# An antibody Fv against the TF-B3 domain-containing protein of Corchorus

Target sequence: MKLFEKVLTQTDIEKRLAVPTASLPQLGFGNGHANHYVDLVVKDSTERVWSFRCSTRLTGNHPKPYLSSGWLEFVQTKGLAINDVLHLYKEEDEASGAQFRIKVQRNISLFGQPIWADL

Starting Fv, numbered sequentially along each chain: VH: EVQLQQSGAELVKPGSSVKISCKTSGDTSTRYNINWVKQSHGKSLEWIGNIYAKSGSTRYNQKFKGKATLTVDKSSSTAYIQLNSLTSEDSAVYYCARQETGARPTLALGLEYWGQGTTLTVSS VL: DIVMTQSPASLSASVGDTVTITCRASEFISNSLTWYQQKQGGSPQLLVYANFRPADAVPSRFSGSGSGTQFSLKINRLQPEDFGTYYCQHNWPYNAAFGGGTKLEIK

All structures and mutational effects below were inferred from computer predictions, and none was measured.

## Light Asn31Ile/Trp92Arg/Pro93Val

Light Asn31 in CDR-L1 hydrogen-bonded to the backbone of target Ser51, while light Trp92 and Pro93 in CDR-L3 rested against target Glu47. The resulting candidate was predicted to bind more loosely than the starting design, which remained the reference.

It could not be placed reliably on the target. Isoleucine lacks asparagine's hydrogen-bonding amide, which may have contributed.

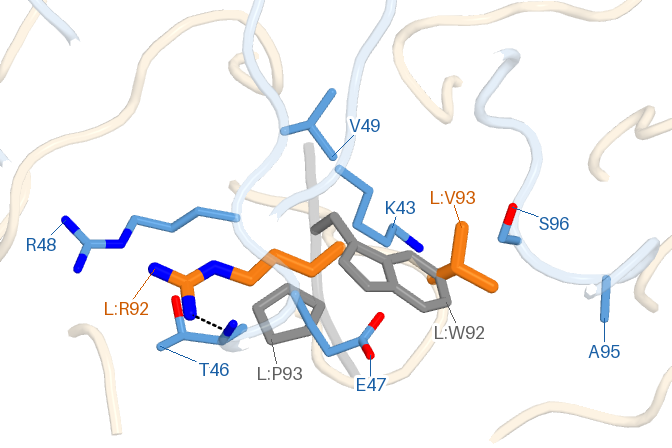
Light Trp92Arg/Pro93Val near target Glu47 and Arg48, with old side chains gray, new ones orange and target residues blue. Only one of the repeated predictions is pictured each time, with dashes for its possible hydrogen bonds; the text counts only contacts that most of the models share.

## Heavy Tyr52Phe/Arg59Lys/Pro105Ile

In CDR-H2, heavy Tyr52 lay against target Glu94 and Ala95, and heavy Arg59 bonded to target Asp93 and the Ala95 backbone. Heavy Pro105 in CDR-H3 met target Gln99. Checked in silico, the candidate looked like a major downgrade.

No dependable pose emerged. Lysine keeps arginine's charge but may have been unable to bridge both partners.

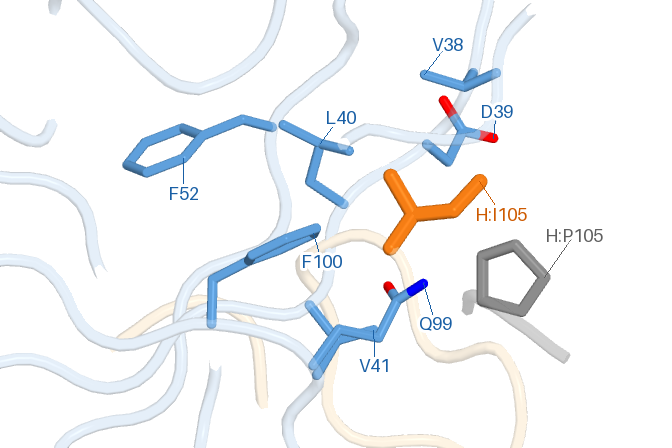
Heavy Pro105Ile, overlaid on the reference pose, near target Val41 and Gln99.

## Light Ile29Glu/Ser30Leu/Ala50Ser/Trp92Asp

Light Ser30 hydrogen-bonded to the target Val49 backbone and touched Trp50. Light Ile29 and Ala50 grazed target Arg48 and Ser51 respectively, and light Trp92 contacted target Glu47. This candidate ended up with far weaker predicted binding.

Its placement was uncertain. Plausibly, light Asp92 repelled target Glu47, and the serine hydroxyl was missed.

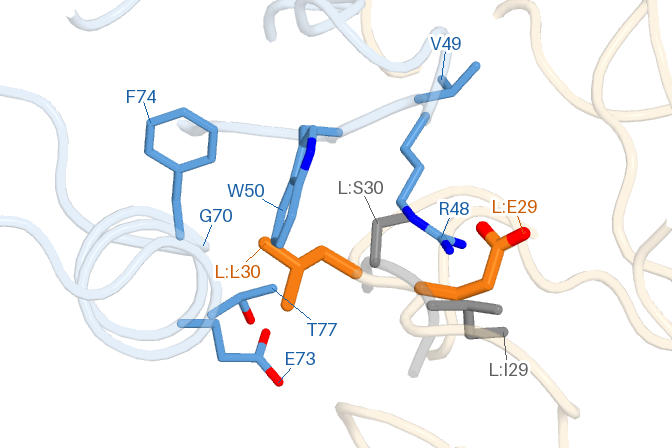
Light Ser30Leu/Ile29Glu, overlaid on the reference pose, near target Arg48, Val49 and Trp50.

## Heavy Tyr52His/Pro105Gly and light Arg53Asn/Pro93Thr

Light Arg53 in CDR-L2 bonded to target Asp39 and Ser51 but sat near the target's own Arg53. Heavy Tyr52 touched target Glu94 and Ala95, heavy Pro105 target Gln99, and light Pro93 target Glu47. Compared with the reference, these mutations produced tighter predicted binding, and all were carried forward.

The pose shifted. Heavy His52 kept tyrosine's partners, light Thr93 met target Arg48, and heavy Gly105 and light Asn53 only brushed the surface. Heavy Arg31 took over a salt bridge to target Glu94 from heavy Lys54, and light Phe28 reached target Trp50. Relief of charge repulsion and a more flexible CDR-H3 may have helped, though no mutation was tested alone.

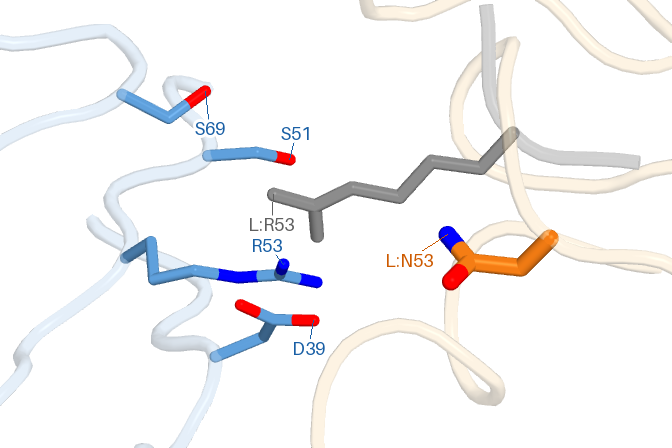
Light Arg53Asn near target Asp39, Ser51 and Arg53.

## Heavy His52Met/Arg59Gln and light Ser32Ala

Heavy His52 lay against target Glu94 and Ala95, heavy Arg59 was near the like-charged target Lys43, and light Ser32 hydrogen-bonded to the target Val49 backbone. The candidate was modelled as a much looser binder than the new reference.

No credible complex was found. Alanine offers neither a hydroxyl nor much surface, and such losses perhaps outweighed any relief of repulsion.

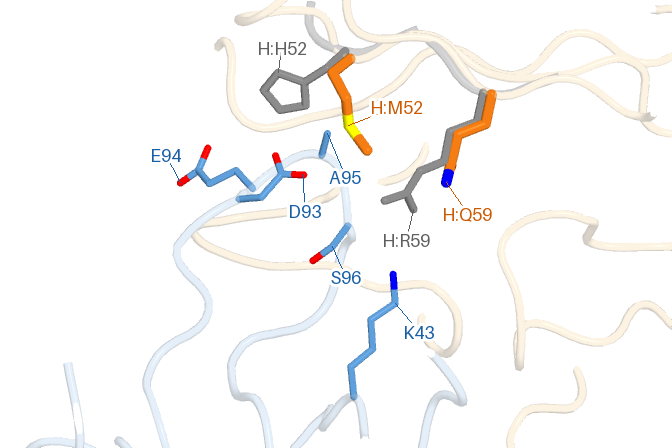
Heavy Arg59Gln/His52Met, overlaid on the reference pose, near target Lys43, Glu94 and Ala95.

## Heavy Arg31Glu/Thr106Val and light Asn31Lys/Ser32Ala

Heavy Arg31 in CDR-H1 paired with target Glu94, and heavy Thr106 touched target Asp39. Light Asn31 skimmed target Glu73, and light Ser32 bonded to target Val49. In silico, this looked like a steep downgrade.

The pose was unresolved. Reversing the charge at heavy 31 probably turned attraction to target Glu94 into repulsion.

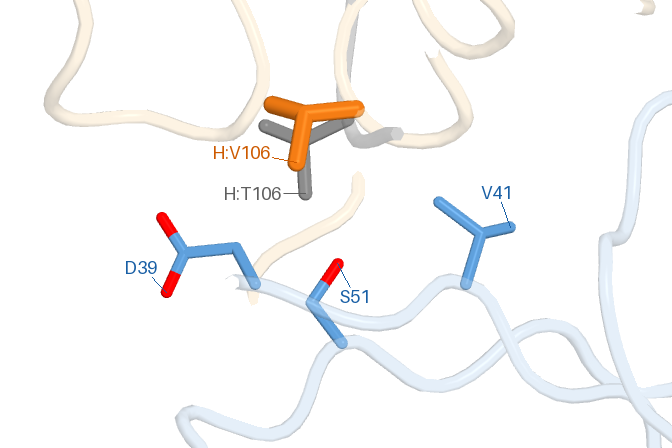
Heavy Thr106Val, overlaid on the reference pose, near target Asp39, Val41 and Ser51.

## Heavy Gly105Pro and light Phe28Leu/Ser30Phe/Asn53Arg

Light Phe28 nestled against target Trp50, Glu73 and Thr77, while light Ser30 touched target Trp50 and hydrogen-bonded to Glu73. Heavy Gly105 and light Asn53, here reverted, made only glancing contacts. Predicted binding ended up far worse.

The Fv found no convincing position. Phenylalanine at light 30 may have crowded a site suited to a small polar residue.

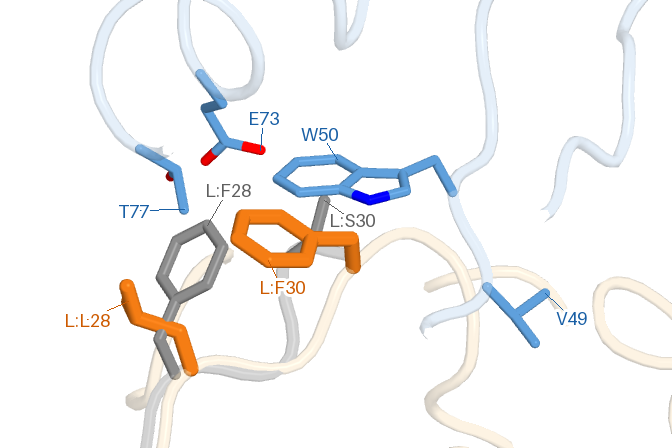
Light Ser30Phe/Phe28Leu, overlaid on the reference pose, near target Trp50, Glu73 and Thr77.

## Heavy Arg31Lys and light Ser32Leu/Trp92Val

Heavy Arg31 formed its salt bridge with target Glu94, and light Ser32 bonded to target Val49. Light Trp92 covered target Arg48, Val49 and Trp50, with a backbone hydrogen bond to Val49. Together the mutations gave tighter predicted binding, and the candidate became the reference.

In a shifted pose, light Leu32 spread across target Val49, Trp50 and Ser51, and light Val92 kept the backbone bond. Heavy Lys31 had no lasting contact. Light Glu27 and the light Phe28 backbone engaged target Arg48, and heavy Thr101 bonded to the target Glu94 backbone. Moving hydrophobic bulk from light 92 to 32 may have seated the light chain better along the target strand.

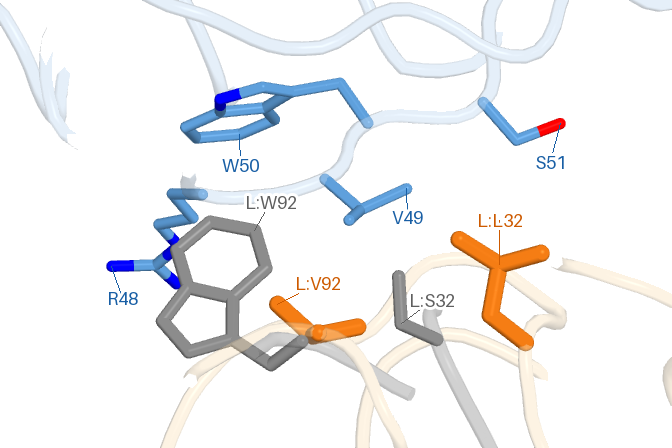
Light Trp92Val/Ser32Leu beside target Arg48, Val49, Trp50 and Ser51.

## Heavy Lys54Tyr/Thr106Gln and light Glu27Trp/Asn31Arg

Heavy Lys54 and light Glu27 formed salt bridges with target Glu94 and Arg48 respectively. Heavy Thr106 shared a backbone hydrogen bond with target Gly97, and light Asn31 grazed target Ser51. The candidate was computed to be a far looser binder.

Both salt bridges vanished, and light Arg31 approached the like-charged target Arg53. These costs apparently exceeded the gains, which included hydrogen bonds from heavy Gln106 to target Ser51 and from light Arg31 to target Ser69.

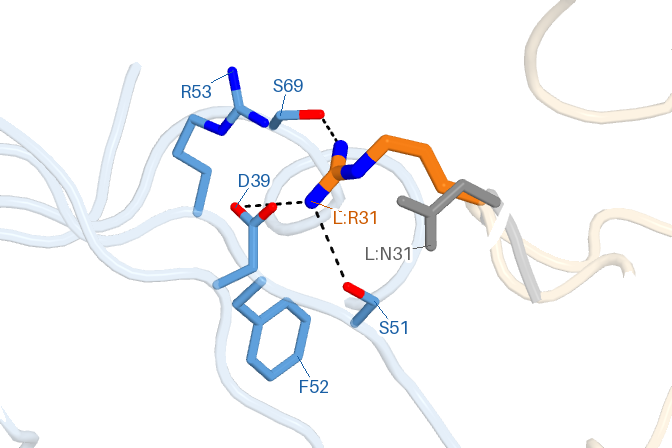
Light Asn31Arg near target Ser51, Arg53 and Ser69.

## Heavy Thr101Tyr/Arg104Tyr and light Thr93Glu/Tyr94Arg

Heavy Thr101 bonded to the target Glu94 backbone and touched Ala95, while heavy Arg104 brushed target Gln99. Light Thr93 leaned on target Arg48, and light Tyr94 hydrogen-bonded to target Lys43 and Glu47. The prediction indicated a severe downgrade.

No pose could be trusted. Tyrosine's hydroxyl can both donate and accept hydrogen bonds, so it probably suited the oppositely charged target pair better than arginine did.

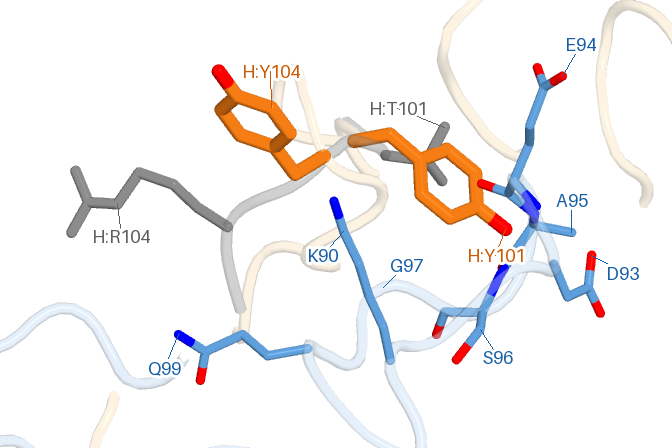
Heavy Thr101Tyr/Arg104Tyr, overlaid on the reference pose, near target Glu94, Ala95 and Gln99.

## Heavy Thr101Val/Ala103Gly and light Val92Tyr

Heavy Thr101 held the target Glu94 backbone, heavy Ala103 had no persistent partner, and light Val92 contacted target Val49. The candidate ended up binding much worse in the model.

Heavy Val101 touched target Glu94 and Gly97 without the hydrogen bond, a possible cost. However, light Tyr92 kept its backbone bond and added target Arg48 and Trp50, so the contacts did not readily explain the decline.

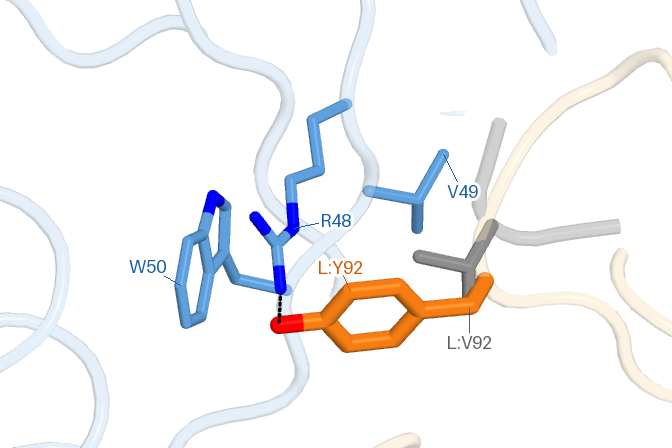
Light Val92Tyr beside target Arg48, Val49 and Trp50.

## Heavy Asn33Ser/Arg104Pro and light Phe28Val/Thr93Ala

Heavy Asn33 hydrogen-bonded to the target Ala95 backbone, and heavy Arg104 skimmed target Gln99. Light Phe28 lay against target Trp50 and Glu73, and light Thr93 against target Arg48. Relative to the reference, the mutations produced much looser predicted binding.

The pose moved, bringing heavy Pro104 against target Leu27, Gly28 and Phe100. Heavy Ser33 lost its partner, light Val28 lost target Trp50, and light Ala93 left target Arg48, as did the light Glu27 salt bridge. The shorter side chains probably lacked the necessary reach.

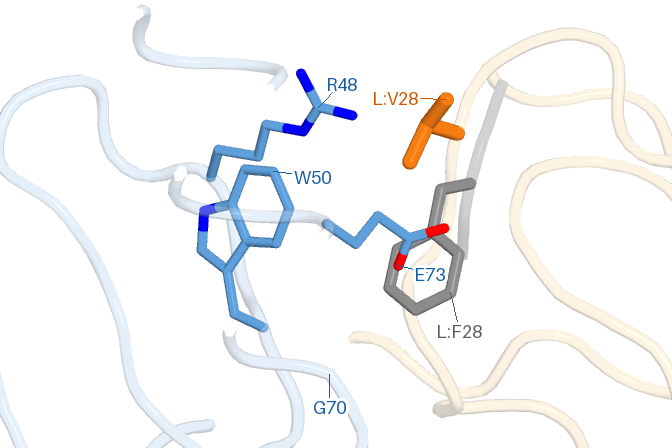
Light Phe28Val near target Arg48, Trp50 and Glu73.

## Heavy Arg104Asn/Gly105Met/Leu107Met and light Glu27Ile

Heavy Leu107 sat against target Val41 and Val49 and shared a backbone hydrogen bond with target Gly97. Heavy Arg104 and Gly105 touched the target only lightly, and light Glu27 paired with target Arg48. This candidate was predicted to be a much weaker binder.

Heavy Met107 disengaged, light Ile27 met target Arg48 without a salt bridge, and light Val92 lost its backbone bond. Anchors on both chains thus gave way, the likely cause.

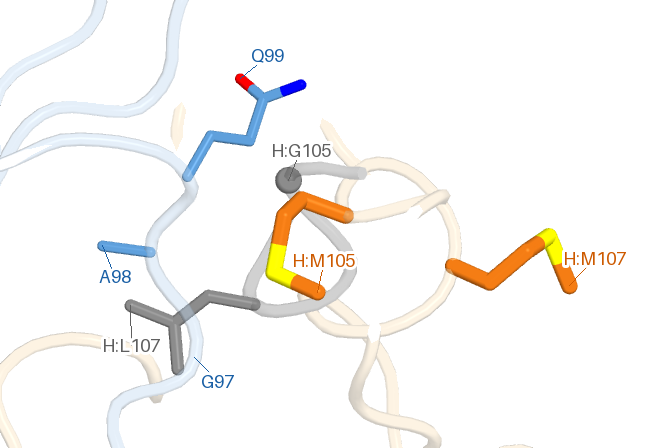
Heavy Leu107Met/Gly105Met near target Gly97, Ala98 and Gln99, with the reference overlaid on the new pose.

## Heavy Thr101Ser/Gly105Met and light Asn31Phe/Tyr94Ile

Heavy Thr101 bonded to target Glu94, and light Tyr94 to target Lys43 and Glu47. Heavy Gly105 and light Asn31 made marginal contacts. Computationally, the candidate looked like a large downgrade.

Its position remained undefined. Isoleucine could not replace tyrosine's hydrogen bonds, and methionine may have crowded CDR-H3.

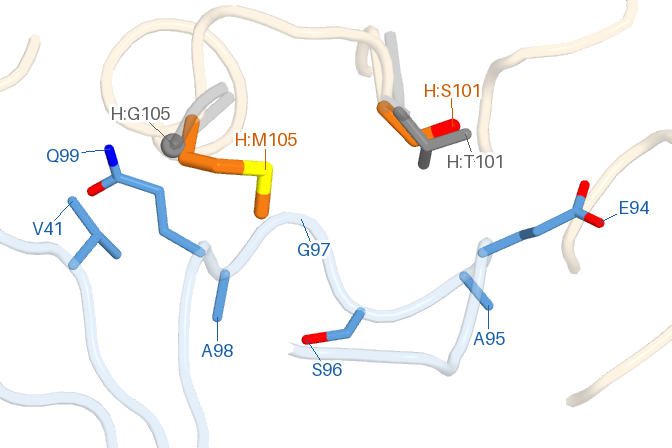
Heavy Gly105Met/Thr101Ser, overlaid on the reference pose, near target Glu94, Gly97 and Gln99.

## Heavy Arg59Tyr/Gly105Pro and light Asn31His/Tyr94Ser

Light Tyr94 bridged target Lys43 and Glu47. Heavy Arg59, heavy Gly105 and light Asn31 lay at the fringes of target Ala95, Gly97 and Ser51 respectively. Predicted binding ended up far poorer.

The Fv adopted a different pose, with heavy Tyr59 against target Gly112, Gln113 and Pro114. A shortened light 94 and a stiffened CDR-H3 may have undermined the previous site.

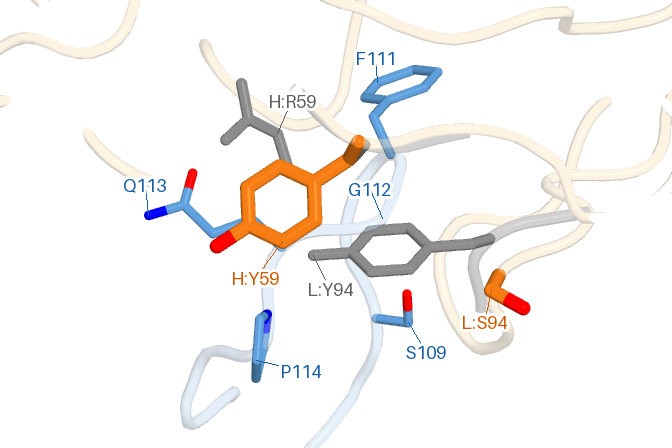
Heavy Arg59Tyr and light Tyr94Ser near target Ser109 and Gly112 to Pro114, with the reference overlaid on the new pose.

## The overall best design

The best design combined heavy Arg31Lys/Tyr52His/Pro105Gly with light Ser32Leu/Arg53Asn/Trp92Val/Pro93Thr. It was predicted to bind far better than the start, although its modelled interface was only moderately certain.

Final sequence: VH: EVQLQQSGAELVKPGSSVKISCKTSGDTSTKYNINWVKQSHGKSLEWIGNIHAKSGSTRYNQKFKGKATLTVDKSSSTAYIQLNSLTSEDSAVYYCARQETGARGTLALGLEYWGQGTTLTVSS VL: DIVMTQSPASLSASVGDTVTITCRASEFISNLLTWYQQKQGGSPQLLVYANFNPADAVPSRFSGSGSGTQFSLKINRLQPEDFGTYYCQHNVTYNAAFGGGTKLEIK

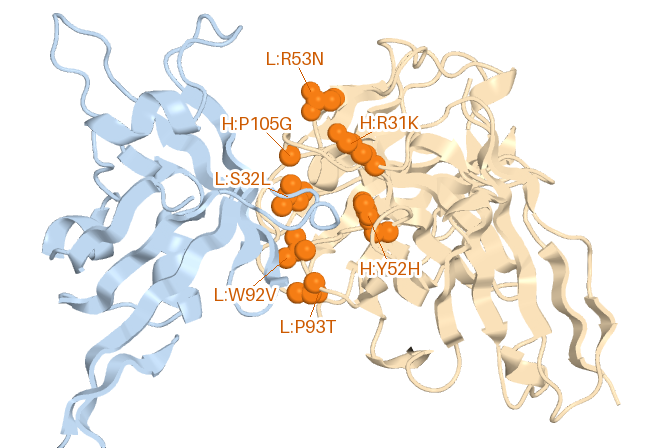
The final complex, with the target pale blue, the binder pale orange and the mutated side chains as orange spheres.

## What the predictions favored

Along the target strand from Glu47 to Ser51, the predictions favored backbone hydrogen bonds supported by close-fitting side chains: an aromatic at light 28, a small hydroxyl at light 30, leucine at light 32, and compact valine and threonine at light 92 and 93. Light Glu27 complemented target Arg48, and light Tyr94 served both target Lys43 and Glu47.

At the target loop from Glu94 to Gly97, they favored polar heavy Asn33 and Thr101 for the backbone, a ring at heavy 52 and a positive charge at heavy 54. Heavy Thr106 and Leu107 paired backbones with target Gly97, while the leucine also covered target Val41 and Val49, with flexible glycine preferred at heavy 105.

Changes to avoid included like charges near target Arg53 or Glu94, loss of the salt bridges, larger residues at heavy 105 and replacement of light Asn31 or Tyr94. Because mutations always came in groups, each preference remained an inference.